The target is acylphosphatase from Sphingomonadales.

Target sequence: MARRSRPGGPTARHLIIHGRVQGVFFRDWTVDTAASLGVSGWVRNLPDGTVEAHLEGELHNVDRMIAALHDGPPRAQVERIEQRDIAAERLSGFKRC

Starting nanobody (VHH), numbered sequentially along the chain: QWQLVESGGGLVQAGGSLRLSCTASGFTVSTHSMGWYRQTAGNEREWVAFITKDGSILYADSVEGRFTISRDNAKNTVYLQMNSLKPEDTAVYYCAALRSRPGTGAAVFYWGQGTPVTVSS

The predicted pose of the binder on its target:
Amino acid sequence: MARRSRPGGPTARHLIIHGRVQGVFFRDWTVDTAASLGVSGWVRNLPDGTVEAHLEGELHNVDRMIAALHDGPPRAQVERIEQRDIAAERLSGFKRC
Amino acid sequence: QWQLVESGGGLVQAGGSLRLSCTASGFTVSTHSMGWYRQTAGNEREWVAFITKDGSILYADSVEGRFTISRDNAKNTVYLQMNSLKPEDTAVYYCAALRSRPGTGAAVFYWGQGTPVTVSS
Repeated sequence: MARRSRPGGPTARHLIIHGRVQGVFFRDWTVDTAASLGVSGWVRNLPDGTVEAHLEGELHNVDRMIAALHDGPPRAQVERIEQRDIAAERLSGFKRC
Repeated sequence: QWQLVESGGGLVQAGGSLRLSCTASGFTVSTHSMGWYRQTAGNEREWVAFITKDGSILYADSVEGRFTISRDNAKNTVYLQMNSLKPEDTAVYYCAALRSRPGTGAAVFYWGQGTPVTVSS
């Protein structure tokens, strides 16, 4: 899954995060970590127990954010992250949904 | 005080191999996610390889099959074995560790000083 710089705008990724990821403060941790890494987007819980996220920003900041998401907060156990490239929505800030 | 010290960089011909080392102090490498990044002049640091605190290993597509990240807990050291080197691999290689910010617990990257690698054609 190669990533390249994309001409004309920021990189955006859609993620589905699997594991013990709900009820462990994952969303709040994600908001704080995205702020520290300069990544915009949002995060929400899905009814199937996964966490869905939209990451948007400079390519290397988004890559660092994905690396951090593999850790998660202390009580989380991230088993895998599905990701796909998406069109940037020009979001500002990072919010919990 | 955390410290990360990279070593093992140098000049090598294309097709050759190098082993980079990153020795940590102030924390234990087995309890933190760590990785290797690289940077060419005028560009941002590019991800190369990452080993999570739970032991999962991830590689950038451009290095998968050629590079291997590993840990030696007795030496508190993370390695990057680089085989089949190409001129495109020329960069300064940085070791990184994920650190939890006090209070929030948010992840922050902690960086070493870098070790230069040059791959000649």

All structures and binding effects here are model predictions, and experiments might show something different.

## Mutant 1: Gly105

With valine in place of Gly105 in CDR3, the nanobody is predicted to bind far worse. The glycine backbone hydrogen-bonds to target Trp29, whereas the mutant has no reliable placement. The loop may need a backbone shape that glycine adopts more easily than branched valine.

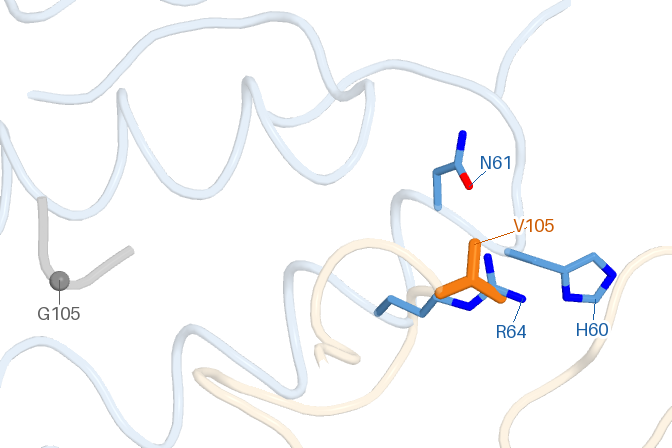
Valine (orange) in place of Gly105 (gray), overlaid on the earlier pose, with target His60, Asn61 and Arg64 in blue. Dashes in these pictures mark polar contacts in a single prediction; the discussion ignores those that don't recur across predictions.

## Mutant 2: Leu98

Lysine in place of Leu98 in CDR3 is predicted to impair binding severely. Leucine rests against target Ala68 and Asp71, and the mutant cannot be positioned with confidence. Although lysine could in principle pair with the aspartate, the site seems to need compact, nonpolar packing.

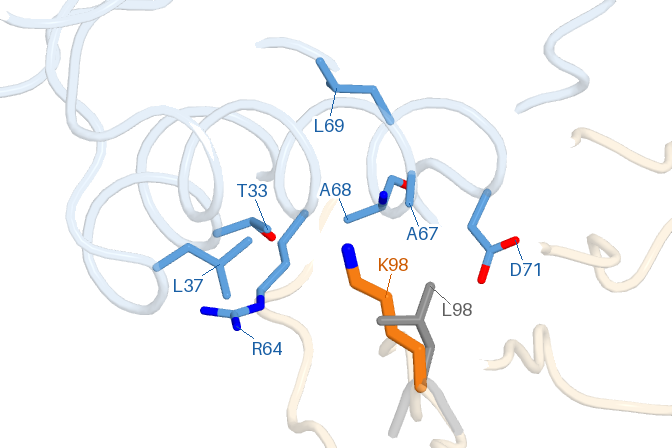
Lysine in place of Leu98, overlaid on the earlier pose, with target residues including Ala68 and Asp71.

## Mutant 3: Lys53

In CDR2, threonine in place of Lys53 is predicted to destabilize the complex greatly. Lysine lies against target Asp71, but the mutant's contacts are uncertain. Short, neutral threonine probably lacks the reach and charge that suit this acidic neighbor.

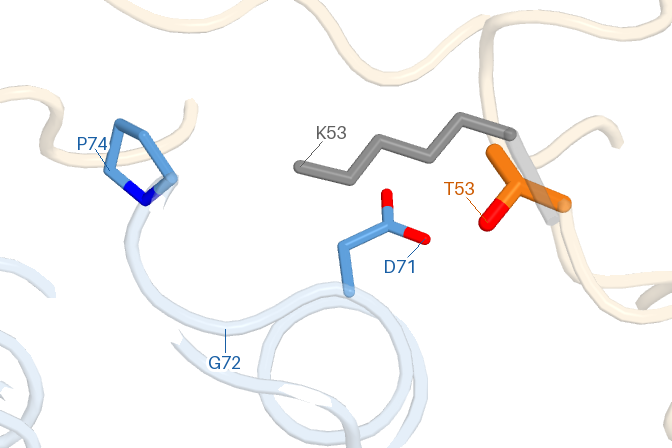
Threonine in place of Lys53, with target Asp71, Gly72 and Pro74.

## Mutant 4: Ala106 and Val108

Arginine in place of Ala106 and leucine in place of Val108, both in CDR3, are together predicted to impair binding sharply. Alanine fits against target Asp32 and Thr33, while valine grazes target Ser36. No dependable arrangement emerges for the mutant. Added bulk may crowd the loop, though either change could be responsible.

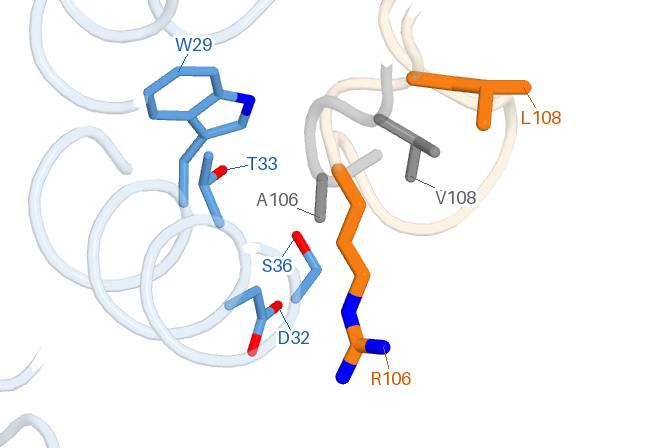
Arginine in place of Ala106 and leucine in place of Val108, with target Trp29, Asp32, Thr33 and Ser36.

## Mutant 5: Val108

The nanobody with histidine in place of Val108 is predicted to bind much worse. Valine has only a marginal contact with target Ser36, yet the mutant has no clear binding mode. The contacts do not explain so large an effect.

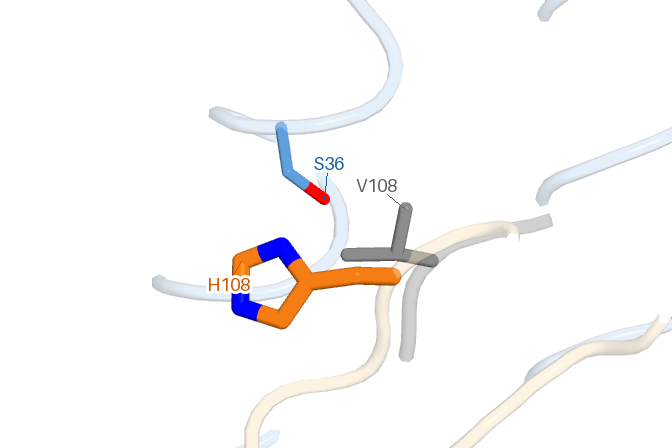
Histidine in place of Val108, with target Ser36.

## Mutant 6: Asp54

Isoleucine in place of Asp54 in CDR2 is predicted to improve binding, and this mutant replaces the start as the best design so far. Aspartate hydrogen-bonds to target Gln77, whereas isoleucine only brushes target Gln77 and Val78. Elsewhere, target Ser36 gains a hydrogen bond to binder Arg101 and loses one to the backbone of binder Ala107.

These contacts offer no clear explanation. One possibility is that removing a negative charge helps near a target surface carrying Asp71 and Glu79.

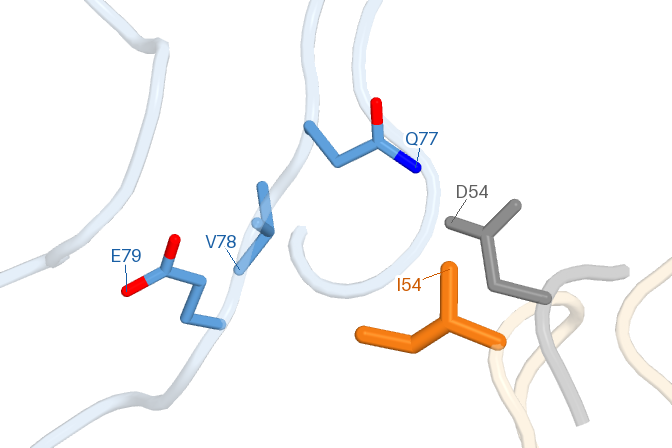
Isoleucine in place of Asp54, with target Gln77, Val78 and Glu79.

## Mutant 7: Phe109

Leucine in place of Phe109 in CDR3 is predicted to destabilize the complex severely relative to the best design so far. The phenyl ring sits against target Leu37 and Arg64, and without it the nanobody's placement is uncertain. Leucine is also nonpolar, which suggests that shape matters as well as hydrophobicity.

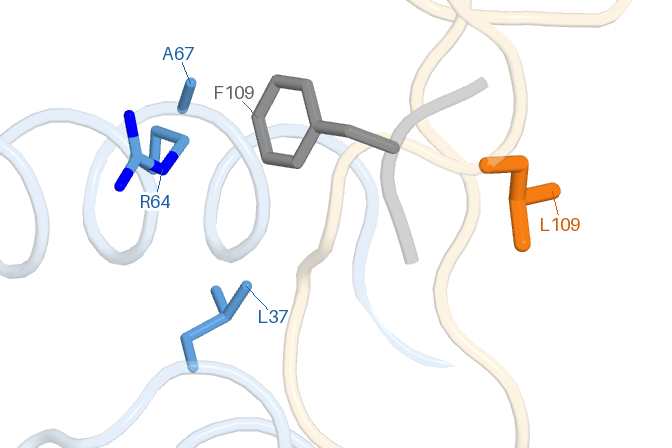
Leucine in place of Phe109, overlaid on the earlier pose, with target Leu37, Arg64 and Ala67.

## Mutant 8: Lys53

With tyrosine in place of Lys53, the nanobody is predicted to bind far worse. In the best design so far, lysine leans on target Asp71 and hydrogen-bonds to its backbone. The mutant yields no trustworthy contacts. As with threonine, losing a flexible, positive side chain is a plausible cause.

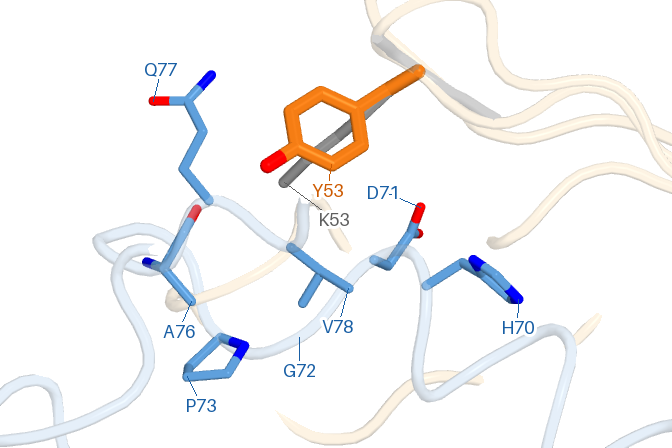
Tyrosine in place of Lys53, overlaid on the earlier pose, with target residues including His70, Asp71 and Ala76.

## Mutant 9: Thr52 and Phe109

Combining leucine in place of Thr52 in CDR2 with arginine in place of Phe109 in CDR3 is predicted to impair binding greatly. Threonine meets target His70, and phenylalanine meets target Leu37 and Arg64. The mutant's fit is unresolved. The new arginine might repel target Arg64, but the effects of the two changes cannot be separated.

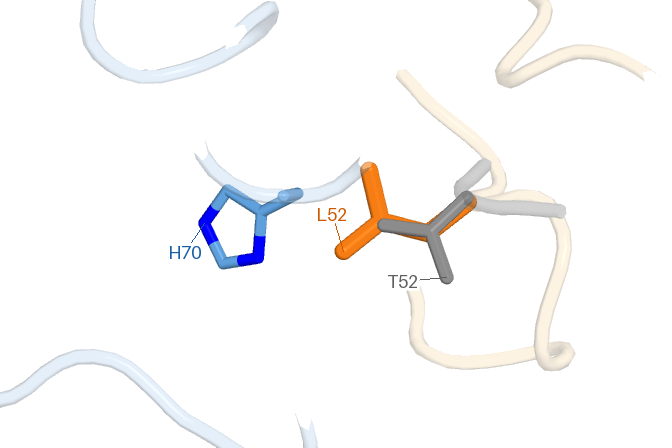
Leucine in place of Thr52, overlaid on the earlier pose, with target His70.

## Mutant 10: Gly105

Proline in place of binder Gly105 is predicted to destabilize the complex greatly. Glycine's backbone hydrogen bond to target Trp29 gives way to a poorly defined interface. Proline restricts the backbone and has no amide hydrogen. Taken with valine, it suggests a need for glycine's small size or conformational freedom.

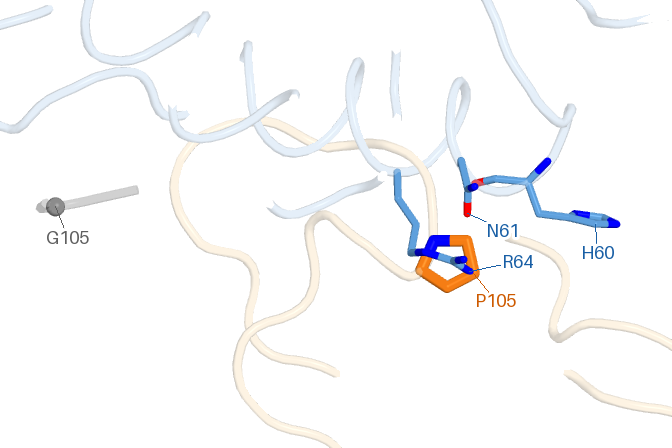
Proline in place of Gly105, overlaid on the earlier pose, with target His60, Asn61 and Arg64.

## Mutant 11: Lys53 and Ser56

With arginine in place of Lys53 and lysine in place of Ser56, both in CDR2, the nanobody is predicted to bind better. Both changes join Ile54 in the best design so far.

Arg53 keeps lysine's packing and its hydrogen bond to the backbone of target Asp71, adding a salt bridge to that residue and a hydrogen bond to the backbone of target Ala76. Lys56 hydrogen-bonds to the backbone of target Glu79, where serine has no lasting contact. Target Ser36 switches from binder Arg101 back to the backbone of binder Ala107. Long, positive donors appear to suit this acidic region, though neither change can be credited alone.

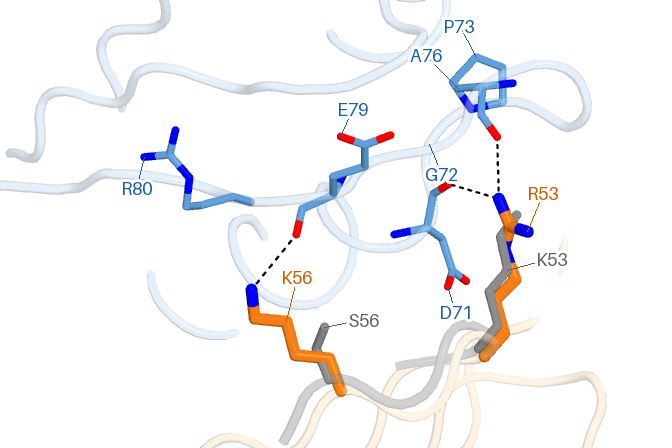
Arginine in place of Lys53 and lysine in place of Ser56, with target residues including Asp71, Ala76 and Glu79.

## Mutant 12: Phe109

Tryptophan in place of binder Phe109 is predicted to impair binding severely. Phenylalanine nestles against target Leu37 and Arg64, while the mutant finds no convincing position. An aromatic ring alone seems insufficient, and the larger indole may not fit.

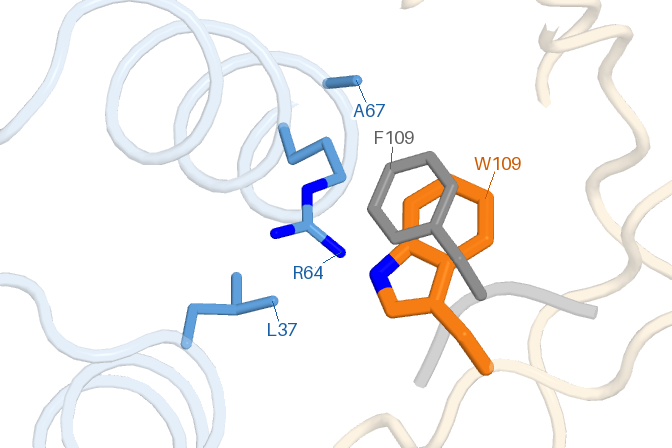
Tryptophan in place of Phe109, with target Leu37, Arg64 and Ala67.

## Mutant 13: Ala106

The nanobody with glycine in place of Ala106 is predicted to bind worse. Alanine presses against target Asp32 and Thr33, whereas glycine only skims these and target Trp29. Neighboring binder Gly105 also loses its backbone hydrogen bond to that tryptophan. The alanine methyl group probably both fills a small space and steadies the loop.

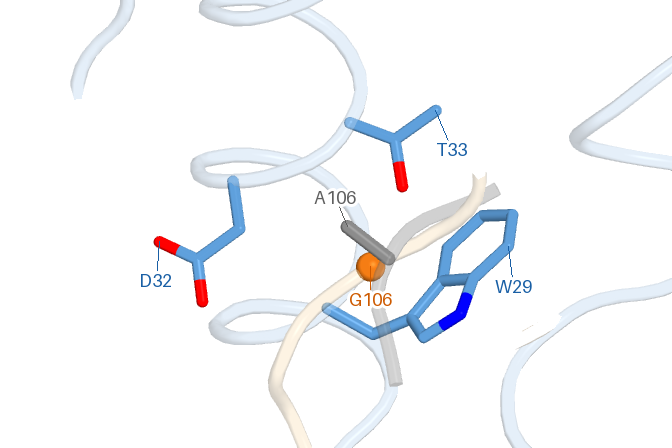
Glycine in place of Ala106, with target Trp29, Asp32 and Thr33.

## Mutant 14: Phe109

Glutamine in place of binder Phe109 is predicted to destabilize the complex sharply. No reliable interface replaces the ring's contacts with target Leu37 and Arg64. A flexible, polar amide is presumably a poor substitute for a flat, nonpolar surface of this size.

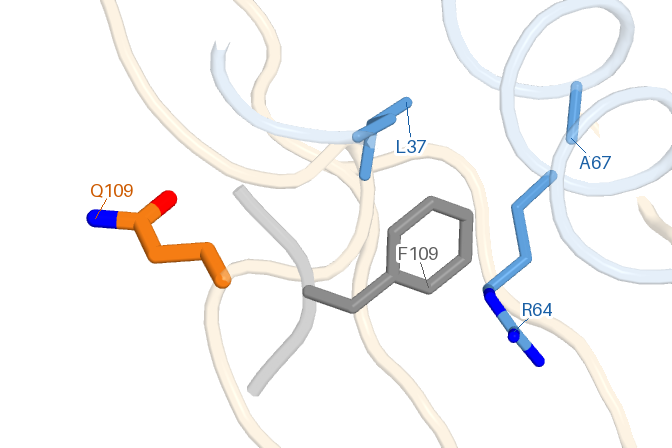
Glutamine in place of Phe109, overlaid on the earlier pose, with target Leu37, Arg64 and Ala67.

## Mutant 15: Leu98

With tyrosine in place of Leu98, the nanobody is predicted to bind much worse. Leucine tucks against target Ala68 and Asp71, but the mutant's orientation is in doubt. Tyrosine and lysine are both longer and more polar than leucine, consistent with a snug site that prefers a nonpolar residue.

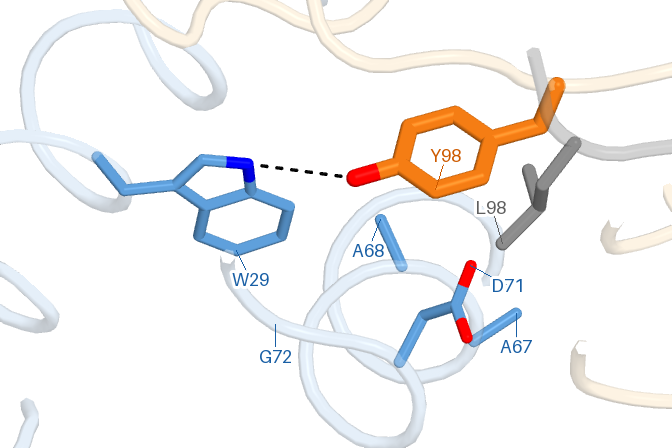
Tyrosine in place of Leu98, with target residues including Trp29, Ala68 and Asp71.

## Mutant 16: Ala107

In CDR3, aspartate in place of Ala107 is predicted to impair binding greatly. The alanine backbone hydrogen-bonds to target Thr33 and Ser36, and the mutant cannot be placed reliably. With the backbone so close to the target helix, a carboxylate may lack room or be costly to bury.

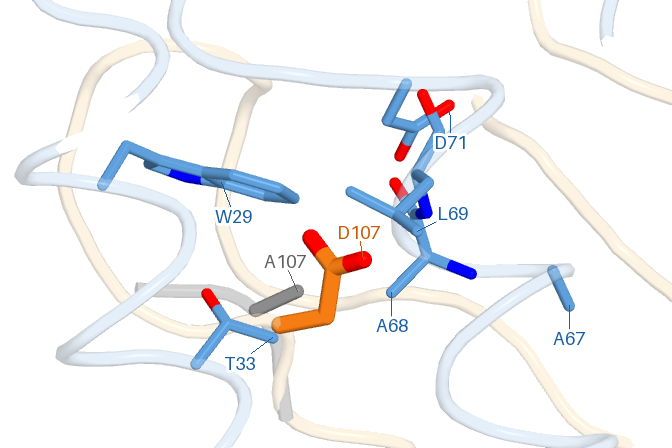
Aspartate in place of Ala107, overlaid on the earlier pose, with target residues including Trp29, Thr33 and Asp71.

## Mutant 17: Ser100

Arginine in place of Ser100 in CDR3 is predicted to stabilize the complex, and the change is kept. Serine has no persistent contact with the target. Arginine forms a salt bridge with target Asp71, hydrogen-bonds to the backbone of target Gly72 and lies along target Pro73 and Pro74. Binder Ser33 also gains packing against target Asp71, and binder Arg101 regains its hydrogen bond to target Ser36. The benefit probably comes from a side chain long enough to reach this loop and complement the nearby charge.

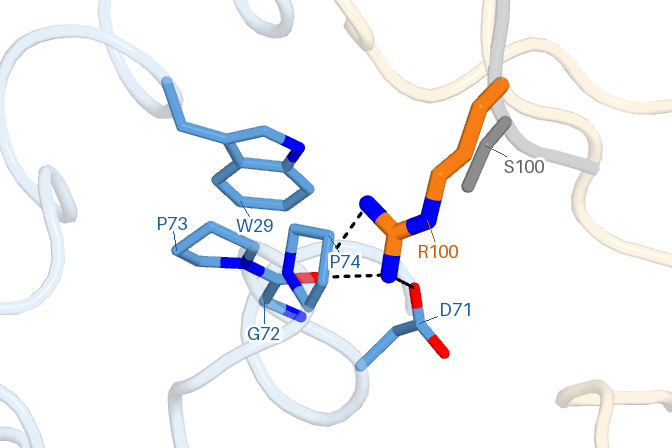
Arginine in place of Ser100, with target Trp29, Asp71, Gly72, Pro73 and Pro74.

## What the predictions favor

Mutant 17 is the best design overall. It differs from the start by Arg53, Ile54, Lys56 and Arg100, and is predicted to bind far better, with a confidently modelled interface.

Final sequence: QWQLVESGGGLVQAGGSLRLSCTASGFTVSTHSMGWYRQTAGNEREWVAFITRIGKILYADSVEGRFTISRDNAKNTVYLQMNSLKPEDTAVYYCAALRRRPGTGAAVFYWGQGTPVTVSS

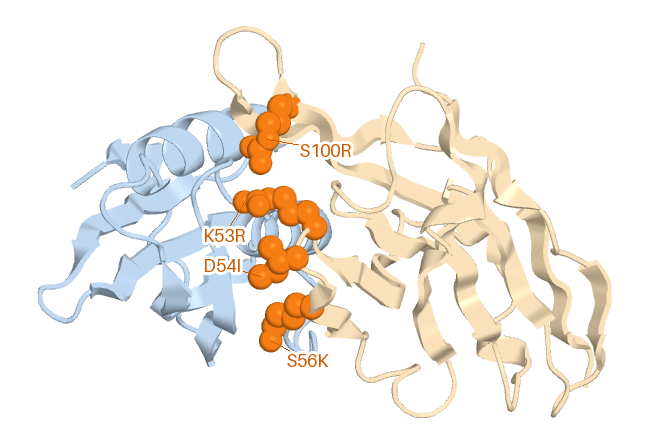
The whole final complex, with the target pale blue, the binder pale orange and the side chains that differ from the start as orange spheres.

The predictions favor long, positive side chains around target Asp71 and the stretch that follows it. Binder Arg53 and Arg100 both pair with that aspartate and hydrogen-bond to nearby target backbone, while binder Lys56 reaches the backbone of target Glu79. The changes at 53 and 56 are supported only as a pair. Binder Ser33 also bonds to target Asp71, binder Thr52 and Leu58 rest against target His70, and isoleucine is preferred to aspartate at binder position 54.

Against the target's helices, the predictions favor a close fit from CDR3: leucine at 98 against target Ala68 and Asp71, and phenylalanine at 109 against target Leu37 and Arg64. The binder's small Gly105, Ala106 and Ala107 bring the loop up to target Trp29, Asp32 and Thr33, and valine is preferred to histidine at 108.

The changes to avoid in the binder, on these predictions, are losing the positive charge at 53, putting longer polar residues at 98, altering the size or polarity of Phe109, restricting Gly105, removing the methyl group of Ala106 and placing a negative charge at 107.